# Designing a minibinder against a Trm112p-like protein

A phenylalanine in a hydrophobic stretch of loop, flanked by acidic residues, marks this site on the Trm112p-like protein from an unclassified Candidatus Xiphinematobacter. The binder is a helical minibinder of 93 residues. All structures and binding effects described here are computed, not measured.

Target sequence: MFCVDSNYLLHIVRCPKSGQPLREAGALELEELNLRVCSGTLLNQLGQTVCQPLKAALIREDGNVAYPVRDDIPFLLLEEAITI

Starting binder sequence: SKKKIFEKLKKKLVKIEKIIELLKKAGLDELYRFYKKGYEKHKNIVKKYEKDPESVSENDLKSAYKSAESLMEIFKIGHDERLDEIKKILGMN

Computed backbone of the complex, before any changes:
Amino acid sequence: MFCVDSNYLLHIVRCPKSGQPLREAGALELEELNLRVCSGTLLNQLGQTVCQPLKAALIREDGNVAYPVRDDIPFLLLEEAITI
Amino acid sequence: SKKKIFEKLKKKLVKIEKIIELLKKAGLDELYRFYKKGYEKHKNIVKKYEKDPESVSENDLKSAYKSAESLMEIFKIGHDERLDEIKKILGMN
């Protein structure tokens, strides 16, 4: 849980591109993403390599996109969308 | 170009301050606490730059600006009737 009050936040926000619900990444999902950060194979939707390990992320309902959470702030910006 | 990024960040924080005030008045306490925590971090970066611009890197300012931009986006895309009222007050459709 990336914020004490994050349940409300997750209820009111959606993917800025598709409108789909978002959920917190589980520990195993986050570990998988971070293995790809370390290997240089995790890309955002601009094709740029994600170079910083993720302490948290939100996963789009269809499982195809993640948004990083940095300092408890979900970066719900189209250029921050990570291709899963 | 650190000064340009800094001025843009300050402008975003003024808007975020107004959002925080209105969130508290509207009783959106969870969102208020979320925004206030984020705001305080960004305000500390602004204060540090004002005291000593050399103590804050361009990348630190860019990161803070992107984080402030994310707070604005969350406010814009959030679905709540009380948020819609606040958006109307601020002239944000």

The phenylalanine, target Phe75, lies against binder helix 3. Helix 2 reaches from target Asp5 and Tyr8 to Asp71 and Asp72, and the loop after helix 3 meets target Ile12. Each mutant is made from and compared with the working design, the best binder so far.

## The faces of helices 2 and 3

S67G, in helix 3, leaves predicted binding about unchanged. Binder Ser67 rests against target Phe75, whereas glycine only grazes it and Ile73. The serine contact seems to contribute little, and the starting sequence remains the working design.

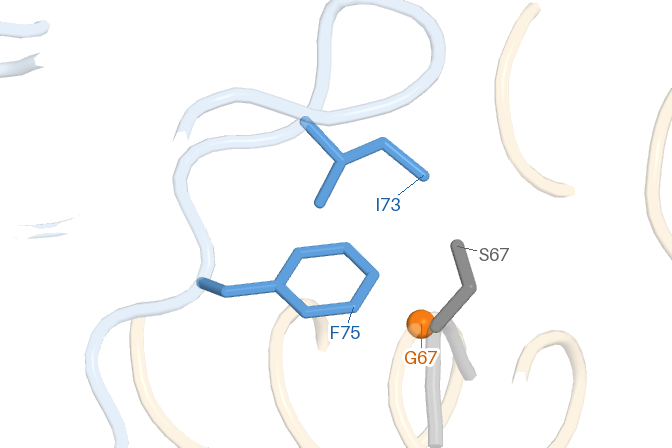
S67G beside target Ile73 and Phe75, with the old side chain gray, the new one orange and target residues blue. Here and below, any dashes link polar atoms that lie close in one sampled model; the text follows the consensus of the predictions, so the two can differ.

E30G with R33L, both in helix 2, also ranks about level and is not kept. Binder Glu30 loses its contacts with target Asp5 and Tyr8, and binder Arg33 its salt bridge to Asp5. Removing the glutamate's like charge near Asp5 may offset these losses.

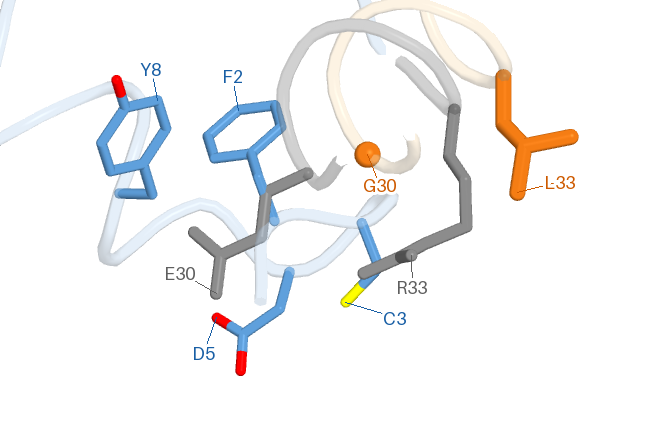
E30G and R33L with target Phe2, Cys3, Asp5 and Tyr8.

M72I in helix 3, with H79E in the following loop, is predicted to impair binding. Position 72 makes no lasting target contact either way. Binder Glu79 retains the backbone hydrogen bond to target Ile12 and adds a salt bridge to Arg14, but binder Ile77 leaves target Val13. A new salt bridge does not guarantee a better design.

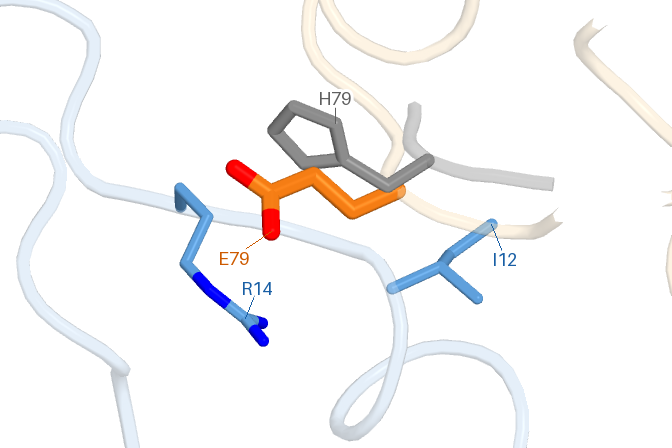
H79E with target Ile12 and Arg14.

S70Q with E73Q, both in helix 3, ranks far lower. Binder Gln70 keeps serine's contact with target Phe75, reaches Leu77 and hydrogen-bonds to the Leu76 backbone. Binder residue 73 gives up target Leu77 and only brushes Pro16 and Leu76. The longer side chain at 70 may disturb the fit, though neither edit is tested alone.

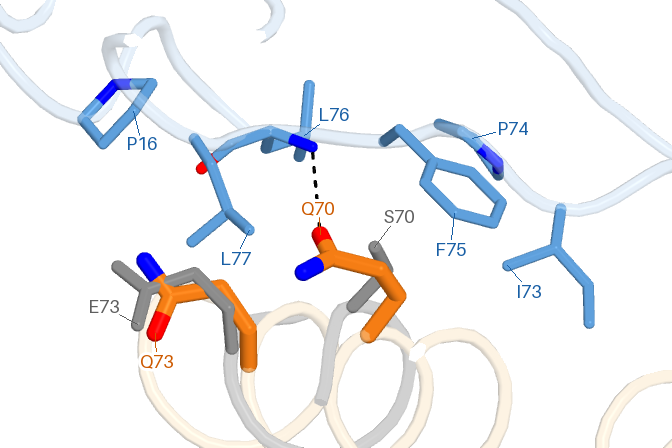
S70Q and E73Q with target Pro16 and the Ile73 to Leu77 stretch.

With I74A in helix 3 and D80Y in the loop, predicted binding is greatly reduced. Binder Ile74 normally sits against target Pro74, and binder Asp80 hydrogen-bonds to target Tyr8. The mutant cannot be placed reliably on the target, so its contacts are unknown.

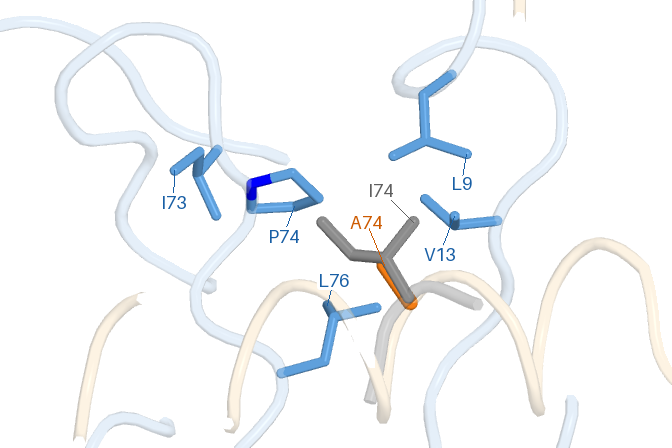
I74A among target Leu9, Val13, Ile73, Pro74 and Leu76.

E30I in helix 2, with L71V in helix 3, is far inferior by the score. Binder Ile30 still touches target Asp5 and Tyr8, now without a like charge, and binder Val71 still meets target Ile73. The contacts do not explain the drop, although valine is shorter than leucine and less suited to a helix.

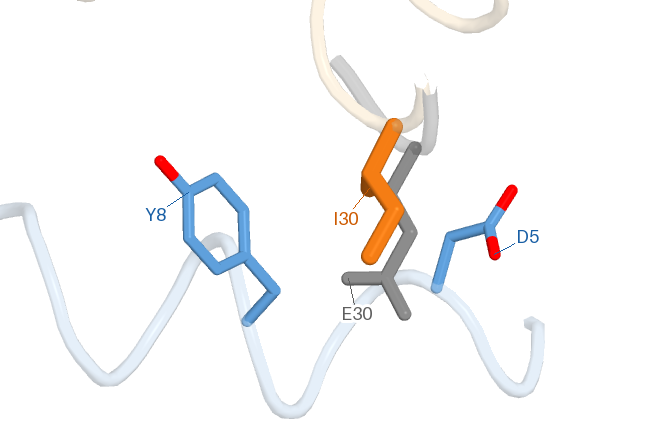
E30I beside target Asp5 and Tyr8.

E30I with the loop edit H79D is predicted to improve binding, and both enter the working design. Isoleucine preserves the contacts with target Asp5 and Tyr8 while plausibly relieving repulsion, and binder Asp79 keeps the backbone hydrogen bond to target Ile12. Neither edit earns sole credit, but the result points to L71V as the likely liability in the previous mutant.

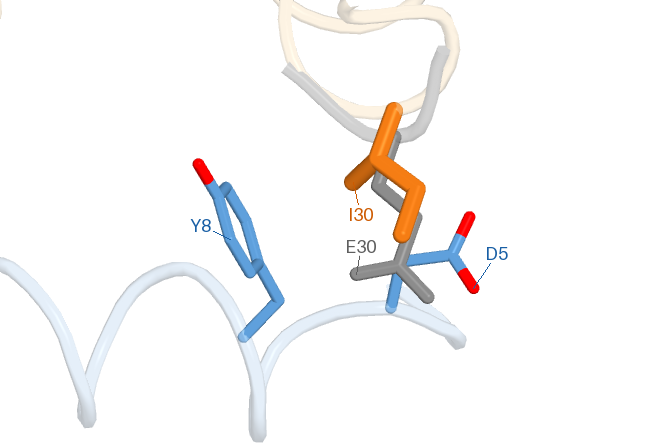
E30I with target Asp5 and Tyr8.

L31Y with R33H, both in helix 2, ranks far lower. The bulkier binder Tyr31 keeps target Ile12 but trades Tyr8 for Leu9, and binder His33 loses the salt bridge to target Asp5. Binder Phe34 also leaves target Ile73 and Pro74, and binder Ile77 leaves target Val13. Binder Ser70 gains hydrogen bonds to the target backbone, so the interface appears to shift at the expense of hydrophobic packing.

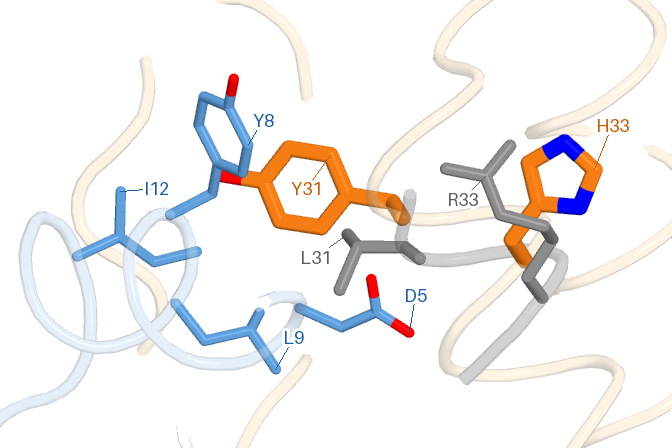
L31Y and R33H with target Asp5, Tyr8, Leu9 and Ile12.

## The target's Ile73 to Leu77 stretch and its acidic flanks

S70H, in helix 3, is predicted to impair binding severely. Serine fits against target Phe75, while the histidine mutant yields no dependable arrangement of the complex. There is probably too little room for a ring here.

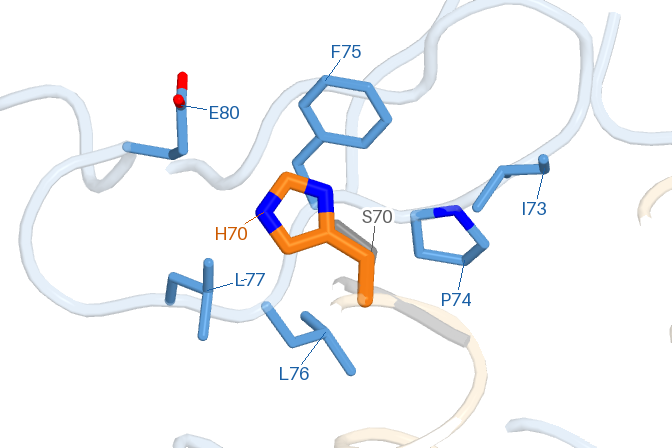
S70H with target Ile73 to Leu77 and Glu80.

With R33N in helix 2 and I74D in helix 3, predicted binding is sharply reduced. The edits remove the arginine that pairs with target Asp5 and the isoleucine that covers target Pro74, and the binder's placement becomes uncertain. Since an earlier mutant tolerates losing Arg33, a charge facing the hydrophobic patch is the likelier cause.

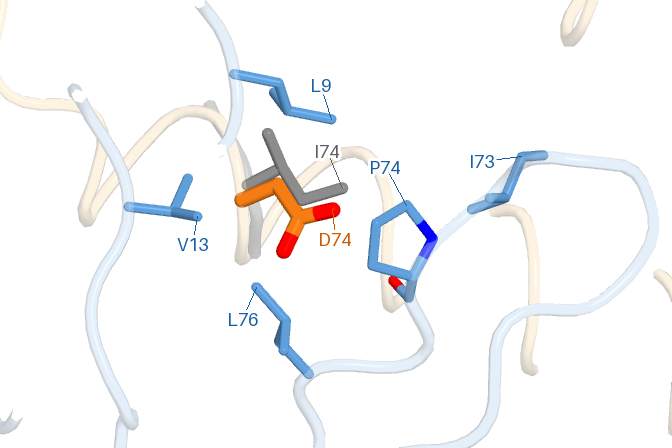
I74D, overlaid on the working design's pose, with target Leu9, Val13, Ile73, Pro74 and Leu76.

E69R, in helix 3, is superior by the score and is carried forward. Both side chains lie against target Leu77, but arginine replaces a like charge near target Glu79 with a salt bridge. Binder Lys66 also settles against target Glu80. This lone edit suggests that the acidic flank favors a positive partner.

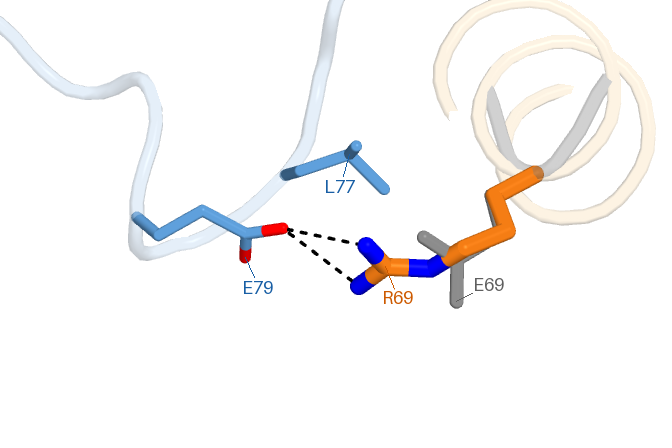
E69R beside target Leu77 and Glu79.

L28D, in the loop before helix 2, with K41H in that helix, ranks lower. Binder Asp28 hydrogen-bonds to target Tyr8, which leucine only skims, but binder His41 loses the salt bridge to target Asp71. Helix 3 contacts also move from target Leu77 and Val13 toward Pro16 and Leu76. The new hydrogen bond apparently fails to compensate.

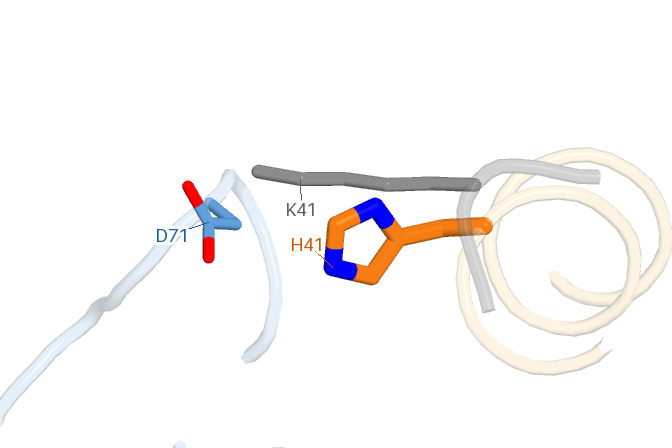
K41H beside target Asp71.

## Helix 3 and the loop that follows

E7K in helix 1, with D79G in the loop, is far inferior by the score. Position 7 has no persistent target contact in either form. Binder Gly79 loses the backbone hydrogen bond to target Ile12, and helix 3 contacts rearrange, with binder Ile77 leaving target Val13. Glycine may make the loop too flexible, though E7K could contribute.

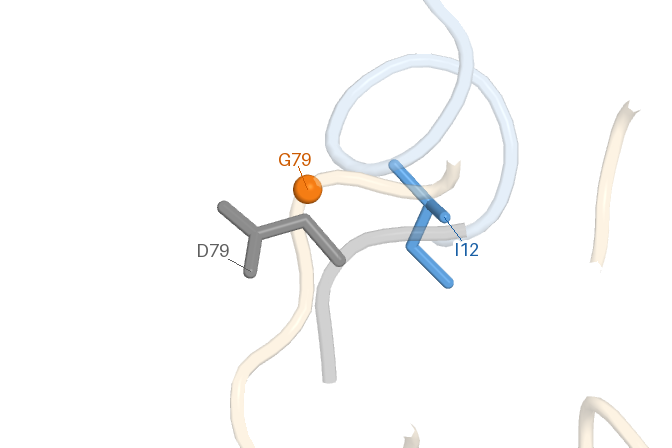
D79G beside target Ile12.

R69Q with I74G, both in helix 3, is predicted to impair binding greatly. The edits remove the charge that pairs with target Glu79 and the side chain that meets target Pro74, and no trustworthy model of the complex results. The same happens in the alanine and aspartate mutants at 74, which implicates the loss of isoleucine without isolating it.

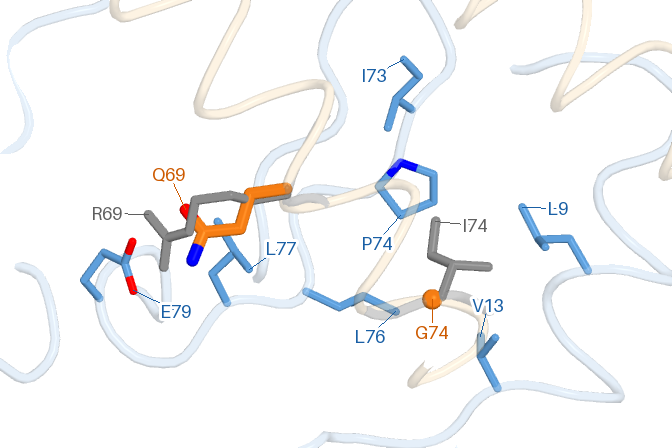
I74G and R69Q, overlaid on the working design's pose, with target residues including Pro74, Leu77 and Glu79.

S70G in helix 3, with D79G in the loop, ranks far lower. Binder Gly70 loses target Phe75 and makes only glancing contacts nearby, while binder Phe34 leaves target Pro74. Here binder Gly79 keeps its hydrogen bond to target Ile12, so lost packing or added flexibility is a better explanation than that bond.

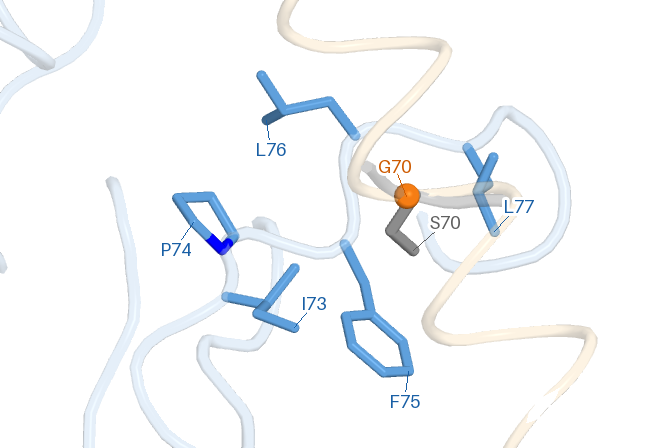
S70G with target Ile73 to Leu77.

With S67T in helix 3 and G78A in the loop, predicted binding is improved, and both edits are kept. Threonine maintains the contact with target Phe75. Alanine nestles against target Ile12, which glycine hardly reaches, and binder Arg82 in helix 4 gains a hydrogen bond to target Tyr8. The added methyl groups may fill space or steady the backbone, but their effects cannot be separated.

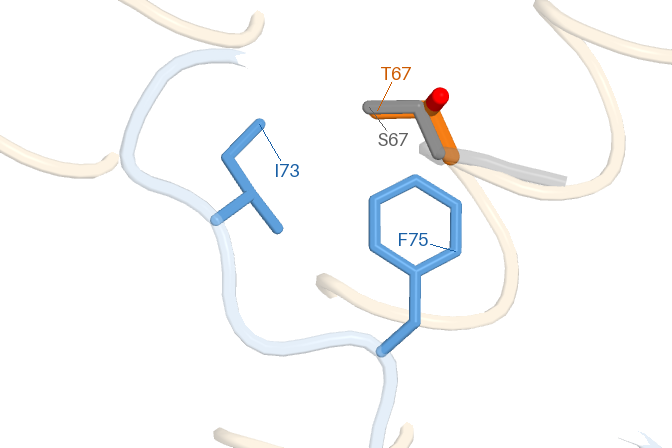
S67T beside target Ile73 and Phe75.

## The whole interface

The best design carries E30I, S67T, E69R, G78A and H79D. It ranks far higher than the starting binder, and its interface is predicted with confidence.

Final binder sequence: SKKKIFEKLKKKLVKIEKIIELLKKAGLDILYRFYKKGYEKHKNIVKKYEKDPESVSENDLKSAYKTARSLMEIFKIADDERLDEIKKILGMN

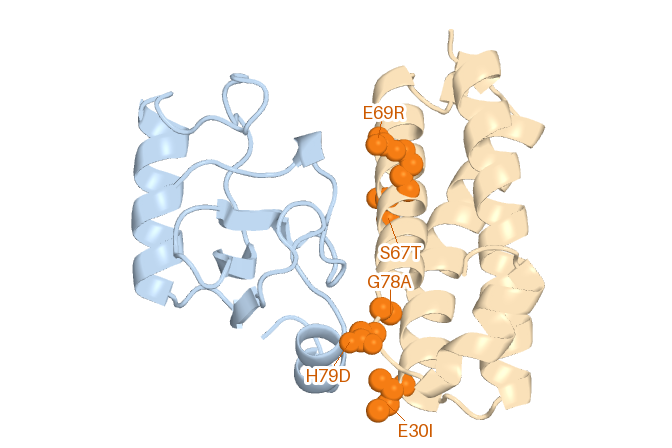
The final complex, with the target pale blue, the binder pale orange and side chains that differ from the start as orange spheres.

The predictions favor a hydrophobic center, with binder Leu31, Phe34, Leu71, Ile74 and Ile77 covering the target's Tyr8 to Val13 region and Ile73 to Leu76 stretch. Beside target Phe75 they favor small side chains: serine at binder position 70, and threonine at the more tolerant 67. In the binder loop, the preferred design has alanine at 78 and aspartate at 79 against target Ile12, with binder Asp80 and nearby Arg82 hydrogen-bonding to target Tyr8.

Around this center, the predictions favor positive charges facing the target's acids. The clearest case is binder Arg69 opposite target Glu79, while binder Arg33, Lys37, Lys41 and Lys66 pair with target Asp5, Asp72, Asp71 and Glu80, respectively. An uncharged isoleucine appears to suit position 30.

The predictions disfavor histidine at 70 and glutamate at 69. On the weaker evidence of paired edits, they also argue against glutamine or glycine at 70, shrinking or charging Ile74, shortening Leu71, enlarging Leu31 and placing glycine at 79.